# Nanobody edits against a DUF1330 domain-containing protein

Target, a DUF1330 domain-containing protein from Pseudomonadota: MSEPYVVPEKEIFEQLMGMAKDHPVEMINLIKFNAQAKYEDGTVATGAEAYKTYSQNAAKFVEGVGGKVIWSGKPELTFIGPQDENWDLAFVVRYPNGQAFIDMVTNPEYIKVTKHRKAAVETSRLIRTKPAE

Starting nanobody: EVQLVESGGGLVQPGGSLTLSCAASGFTFSDEMMAWYRQAPGKKRELVAGIFDSGTPYYMDSVKGRFTISRDNAKNSVYLQMNSLRAEDTAVYYCATLFIYRGQLKIVWGQGTLVTVSS

The site was largely helical. The binder's CDR1 and CDR2 covered target Lys10, Phe13, Glu14 and Met17, its framework met target Thr106 and Pro108, and CDR3 reached target Ile111 and Lys118.

All structures and binding outcomes here were model outputs, not measurements. Each mutant was compared with the reference, the best design up to that point. Numbering is sequential along each chain, without an antibody scheme.

## 1. Tyr101 to Ala, Arg102 to Asp

Predicted affinity for Tyr101 to Ala with Arg102 to Asp improved. Neither residue at CDR3 position 101 made a steady target contact. Asp102 kept the backbone hydrogen bond to target Lys118, and binder Ile100 gained packing against target Lys10. Removing a positive charge near Lys118 may have outweighed placing a negative one near target Glu40, but neither edit was tested alone. Both were carried forward.

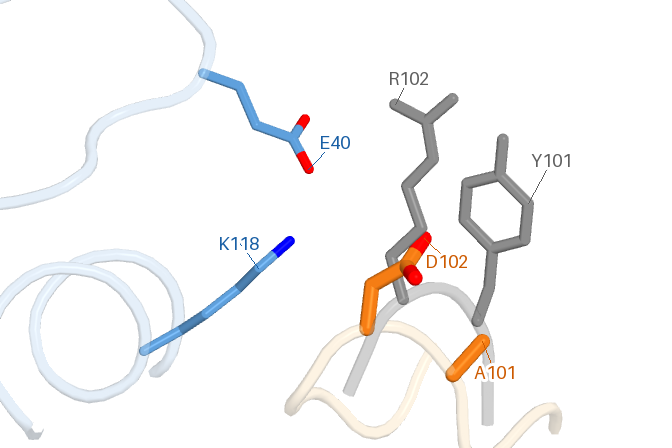
Tyr101 to Ala and Arg102 to Asp, with old side chains gray, new ones orange, and target Glu40 and Lys118 blue. Each close-up shows one of several predicted models, with close polar atoms joined by dashes; only those that persist from model to model count as bonds in the text.

## 2. Gly103 to Lys

Gly103 to Lys was predicted to benefit binding relative to the reference. Glycine had only grazed target Val6, Val7 and Lys118, whereas lysine rested against Val6 and Lys118. The added packing probably mattered more than the charge. The edit was kept.

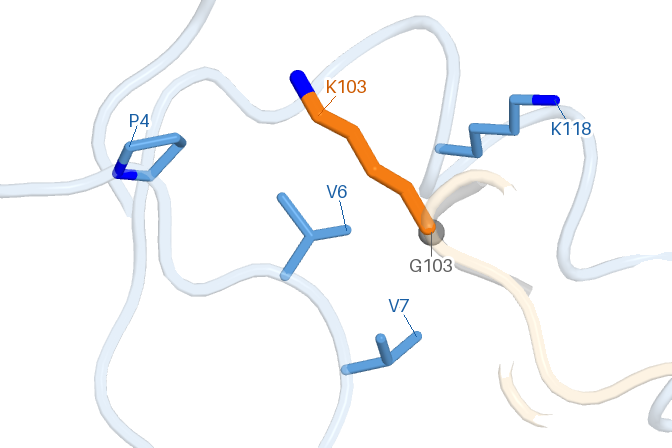
Gly103 to Lys beside target Pro4, Val6, Val7 and Lys118.

## 3. Ile107 to Phe

Ile107 to Phe was flagged as sharply down in predicted affinity. Both side chains lay against target Pro108 and Ile111, but binder Gln104 lost its hydrogen bond to target Thr114. The bulkier ring may have displaced CDR3. Isoleucine stayed.

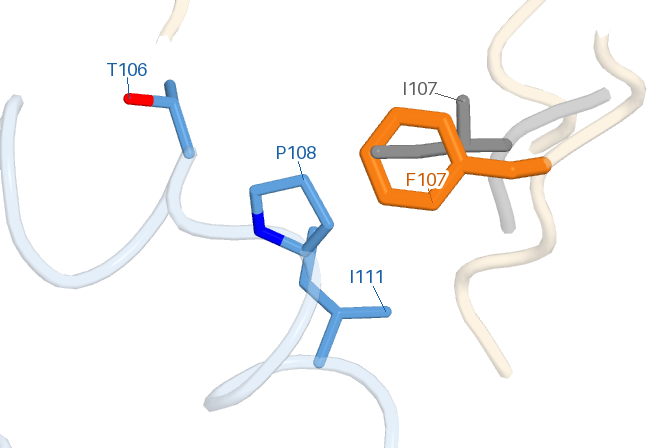
Ile107 to Phe with target Thr106, Pro108 and Ile111.

## 4. Phe52 to Asp

Modelled affinity for Phe52 to Asp was essentially unaltered. The CDR2 ring had covered target Phe13, Glu14 and Met17. Aspartate touched only the like-charged Glu14, which lost its hydrogen bonds from binder Ser54 and Thr56. New packing by binder Met33, Ile100 and Leu105 may have compensated. The edit was not kept.

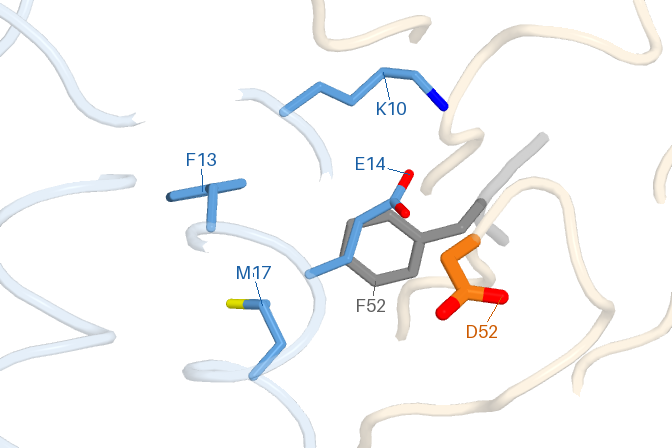
Phe52 to Asp with target Lys10, Phe13, Glu14 and Met17.

## 5. Pro57 to Thr

Pro57 to Thr was expected to strengthen binding. Neither residue held a steady target contact, but binder Thr56 now packed against target Glu14, and binder Leu98 against target Phe13. Binder Lys106 no longer sat close to target Lys118, although binder Lys64 approached target Lys21. The benefit was presumably indirect, perhaps from freeing the CDR2 backbone of proline's constraint. This mutant became the reference.

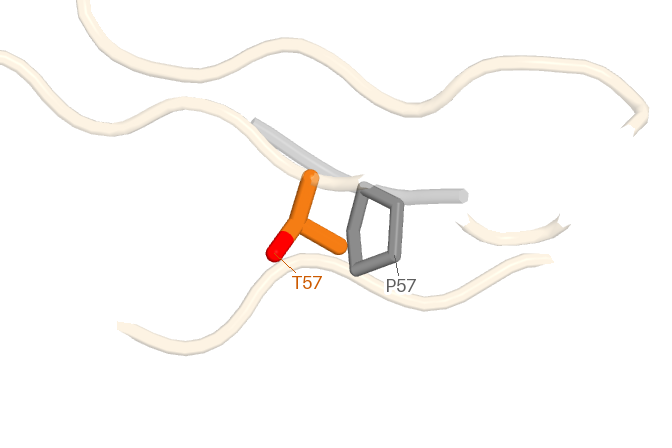
Pro57 to Thr, with no target residue near enough to draw.

## 6. Phe52 to Tyr, Tyr58 to Arg

Phe52 to Tyr with Tyr58 to Arg sent predicted affinity far down. Tyr52 retained only target Met17. Tyr58 had lain against target Met17, Lys21 and Ile102 and hydrogen-bonded to target Gln99; arginine kept Ile102 and formed a salt bridge with target Asp103. Binder Ser54 and Thr56 lost their bonds to target Glu14. The new bridge apparently could not offset these losses, and both edits were dropped.

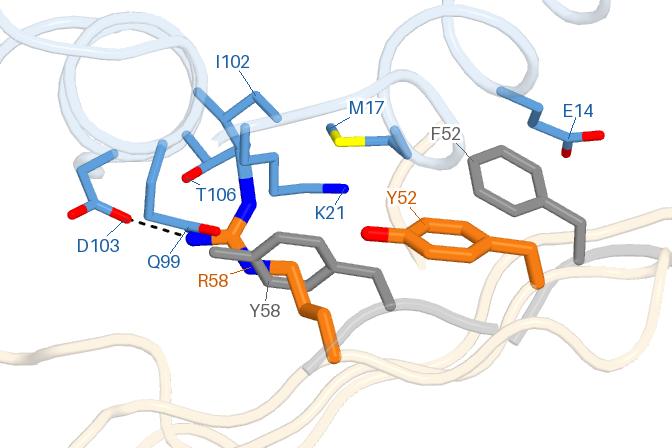
Phe52 to Tyr and Tyr58 to Arg with target Glu14, Met17, Lys21, Gln99, Ile102 and Asp103.

## 7. Phe52 to Tyr, Tyr58 to Phe

Computed affinity for Phe52 to Tyr with Tyr58 to Phe was severely compromised. Tyr52 lost target Phe13. Phe58, lacking the hydroxyl, made no bond to target Gln99 and touched only target Met17. As in mutant 6, either the added hydroxyl at 52 or the loss of Tyr58 could have been responsible. The reference stood.

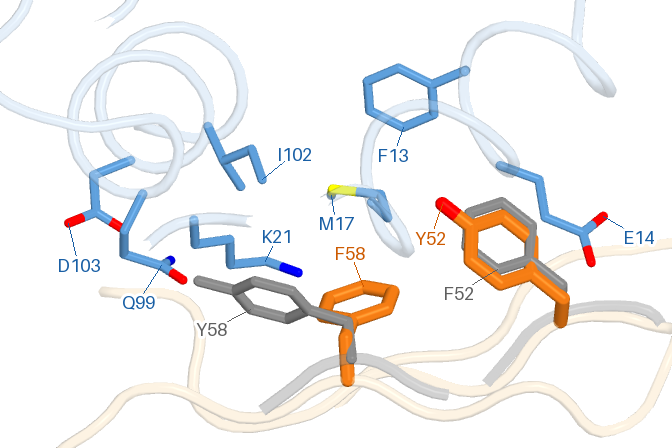
Phe52 to Tyr and Tyr58 to Phe with target Phe13, Glu14, Met17, Lys21, Gln99 and Ile102.

## 8. Asp31 to Ile

Asp31 to Ile was predicted to be roughly neutral for binding. This CDR1 position lost its backbone hydrogen bond to target Lys10, and binder Asp53 lost its salt bridge to the same lysine. New contacts from binder Met33 to target Met17 and from binder Tyr59 to target Lys21 may have balanced this. Aspartate was retained.

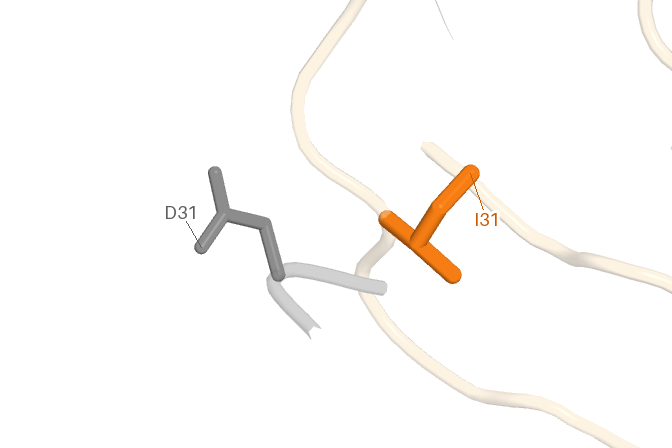
Asp31 to Ile, with the old binder laid onto the new pose and no target residue close enough to show.

## 9. Tyr59 to Leu

Tyr59 to Leu left predicted affinity about flat. Tyrosine had only brushed target Lys21 and Gln99. Leucine made a backbone hydrogen bond to Lys21, which also gained a salt bridge from binder Asp61. Surface polar contacts compete with water, which may explain why they added little. The edit was not adopted.

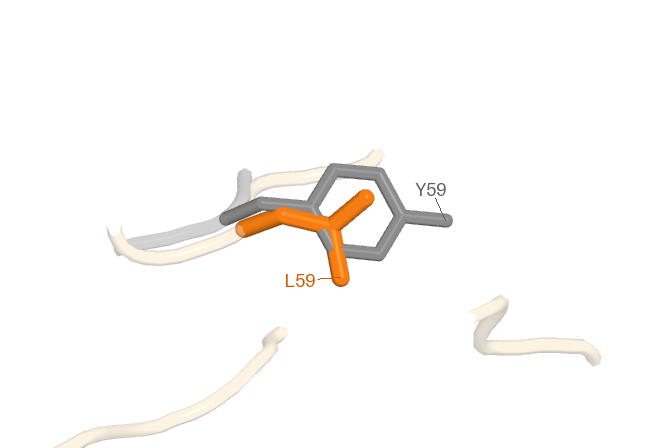
Tyr59 to Leu, with no target residue within drawing range.

## 10. Met33 to Phe, Lys103 to Val

Predicted affinity for Met33 to Phe with Lys103 to Val was heavily compromised. Methionine had rested on target Phe13, while phenylalanine found no steady partner. Val103 exchanged packing on target Val6 and Lys118 for a backbone hydrogen bond to Lys118. Lost packing at either position could have contributed, and neither edit was kept.

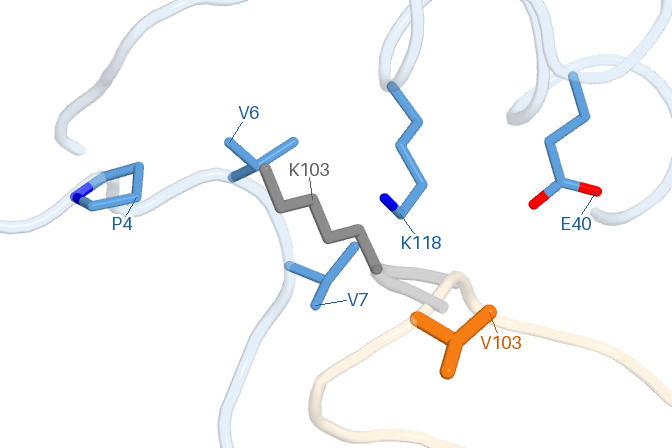
Lys103 to Val with target Pro4, Val6, Val7, Glu40 and Lys118.

## 11. Gln104 to Tyr

Gln104 to Tyr was modelled as detrimental to binding. Glutamine had hydrogen-bonded to target Thr114 and leaned on target Lys118, but tyrosine held neither contact. Its large, rigid ring probably could not settle into the same space. Glutamine stayed.

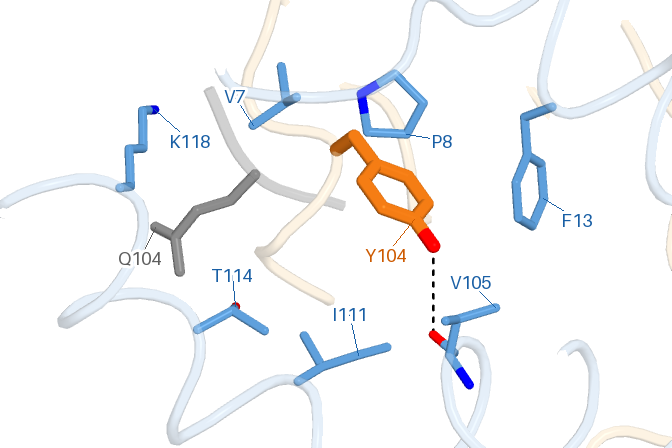
Gln104 to Tyr with target residues including Ile111, Thr114 and Lys118.

## 12. Thr56 to His

Thr56 to His was flagged as roughly flat in predicted affinity. Histidine preserved the hydrogen bond to target Glu14, though not the packing. Target Lys21 lost contact with binder Tyr58 but gained polar contacts from binder Tyr59 and Asp61. The exchange seemed about even, and the reference was unchanged.

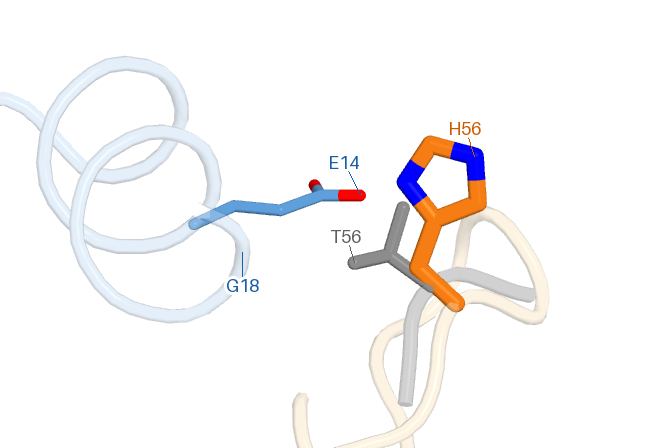
Thr56 to His beside target Glu14 and Gly18.

## 13. Asp53 to Glu

Computed affinity for Asp53 to Glu was about the same. Both acids formed a salt bridge with target Lys10 while sitting near the like charge of target Glu14, so the electrostatic balance probably changed little. Binder Phe52 lost target Phe13, and binder Thr56 lost Glu14, at no evident net cost. Aspartate remained.

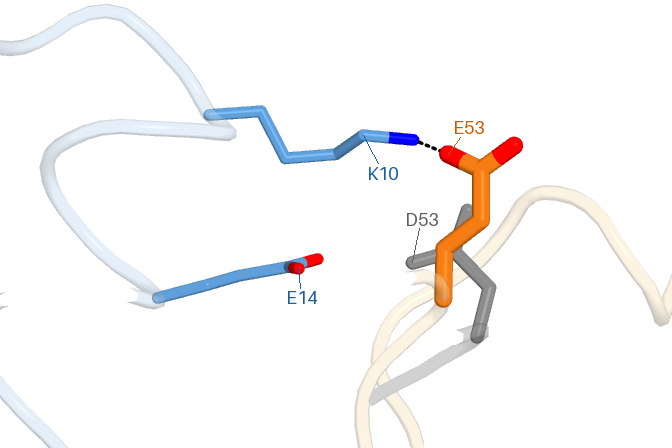
Asp53 to Glu with target Lys10 and Glu14.

## 14. Lys103 to Asp

Lys103 to Asp was expected to be about neutral for binding. Aspartate packed against target Val6 and Lys118 just as lysine had. Tolerance of the reversed charge suggested that this binder position contributed mainly through fit. Lysine was retained.

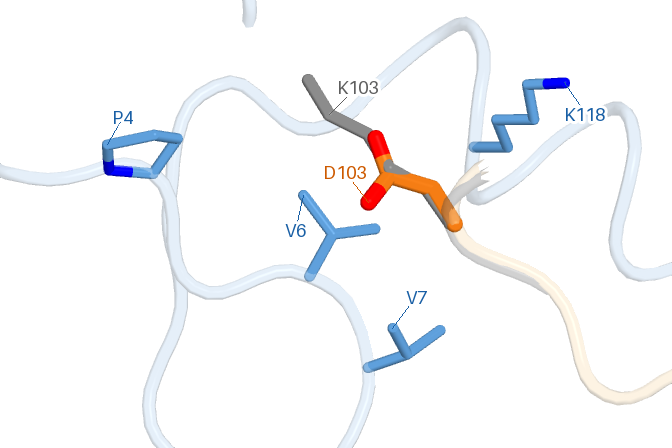
Lys103 to Asp with target Pro4, Val6, Val7 and Lys118.

## 15. Lys103 to Val

Lys103 to Val alone sent predicted affinity steeply down. Valine kept target Lys118 but shifted from target Val6 to Val7, and binder Ile100 replaced binder Leu98 against target Phe13. Unlike lysine and aspartate, valine branches next to the backbone, which may have distorted the loop. This edit could by itself have explained mutant 10, leaving the effect of Met33 to Phe unknown. It was dropped.

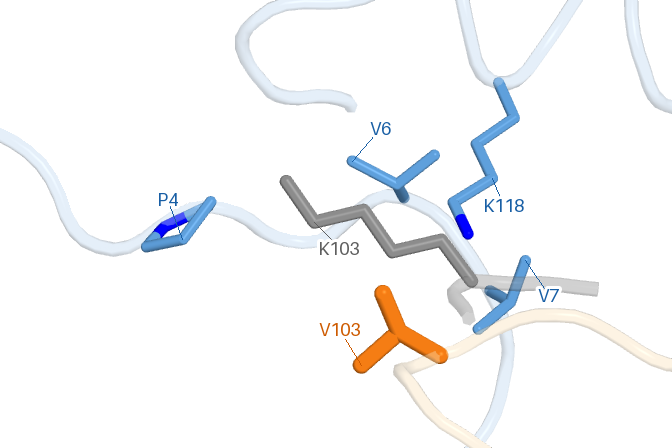
Lys103 to Val beside target Pro4, Val6, Val7 and Lys118.

## 16. Gln104 to Leu

Modelled affinity for Gln104 to Leu was effectively unaltered. Leucine gave up the hydrogen bond to target Thr114 but packed against both that residue and target Lys118. Set beside the tyrosine mutant, this suggested that fitting the space mattered more than the bond. The reference kept glutamine.

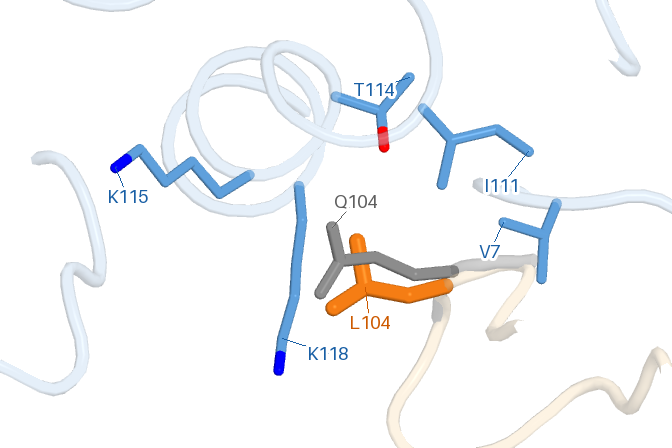
Gln104 to Leu with target Val7, Ile111, Thr114, Lys115 and Lys118.

## 17. Ile100 to Tyr

Ile100 to Tyr was predicted to be strongly detrimental to binding. Isoleucine had sat on target Val7 and Pro8, whereas tyrosine lay against target Lys10. Binder Met33 and Leu98 lost target Phe13, and binder Lys103 lost target Val6. The ring was probably too large for this nonpolar patch and disturbed the neighbouring packing. Isoleucine stayed.

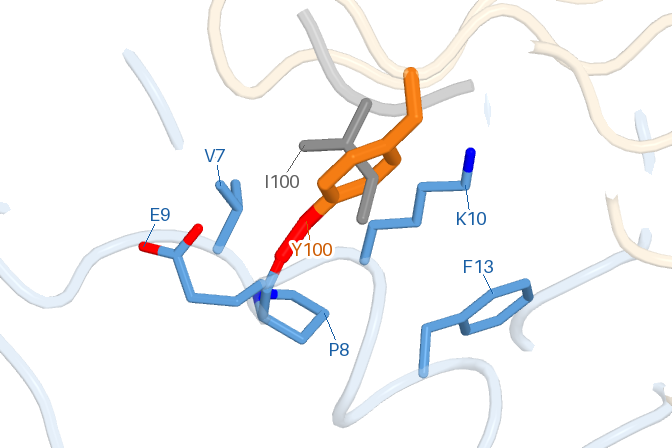
Ile100 to Tyr with target Val7, Pro8, Glu9, Lys10 and Phe13.

## The resulting design and what the predictions favored

Mutant 5 was the best overall, with far better predicted binding than the start. It carried Tyr101 to Ala, Arg102 to Asp, Gly103 to Lys and Pro57 to Thr, and its interface was modelled with confidence.

Final nanobody: EVQLVESGGGLVQPGGSLTLSCAASGFTFSDEMMAWYRQAPGKKRELVAGIFDSGTTYYMDSVKGRFTISRDNAKNSVYLQMNSLRAEDTAVYYCATLFIADKQLKIVWGQGTLVTVSS

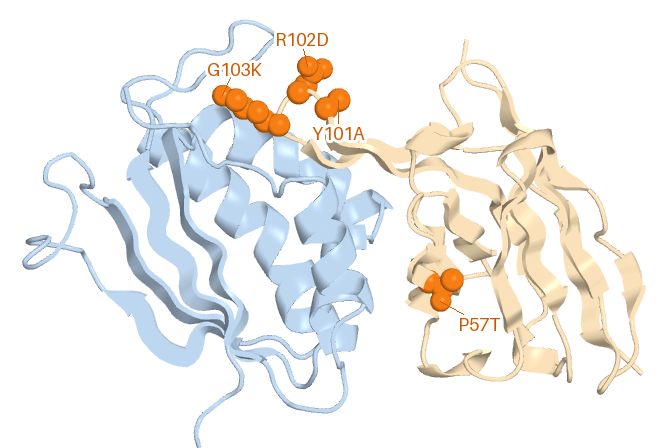
The whole final complex, with the target pale blue, the binder pale orange and side chains that differ from the start as orange spheres.

In CDR3, the predictions favored close-fitting, nonaromatic side chains: binder Ile100 on target Val7 and Pro8, and binder Ile107 on target Pro108 and Ile111. Binder position 103 did best with lysine or aspartate reaching target Val6 and Lys118, and position 104 with glutamine or leucine against target Thr114. Binder Ala101 and Asp102 were favored as a pair.

In CDR2, the predictions favored threonine over proline at 57, and retaining Phe52 and Tyr58 around target Met17, although aspartate was tolerated at 52. Binder positions 31, 53, 56 and 59 each accepted the one substitute tried. Framework Tyr37, Leu47 and Trp109 covered target Thr106 and Pro108 but were never varied.

The changes to avoid, on these predictions, were aromatic rings at binder positions 100, 104 and 107, valine at 103, and tyrosine at 52 combined with replacement of Tyr58.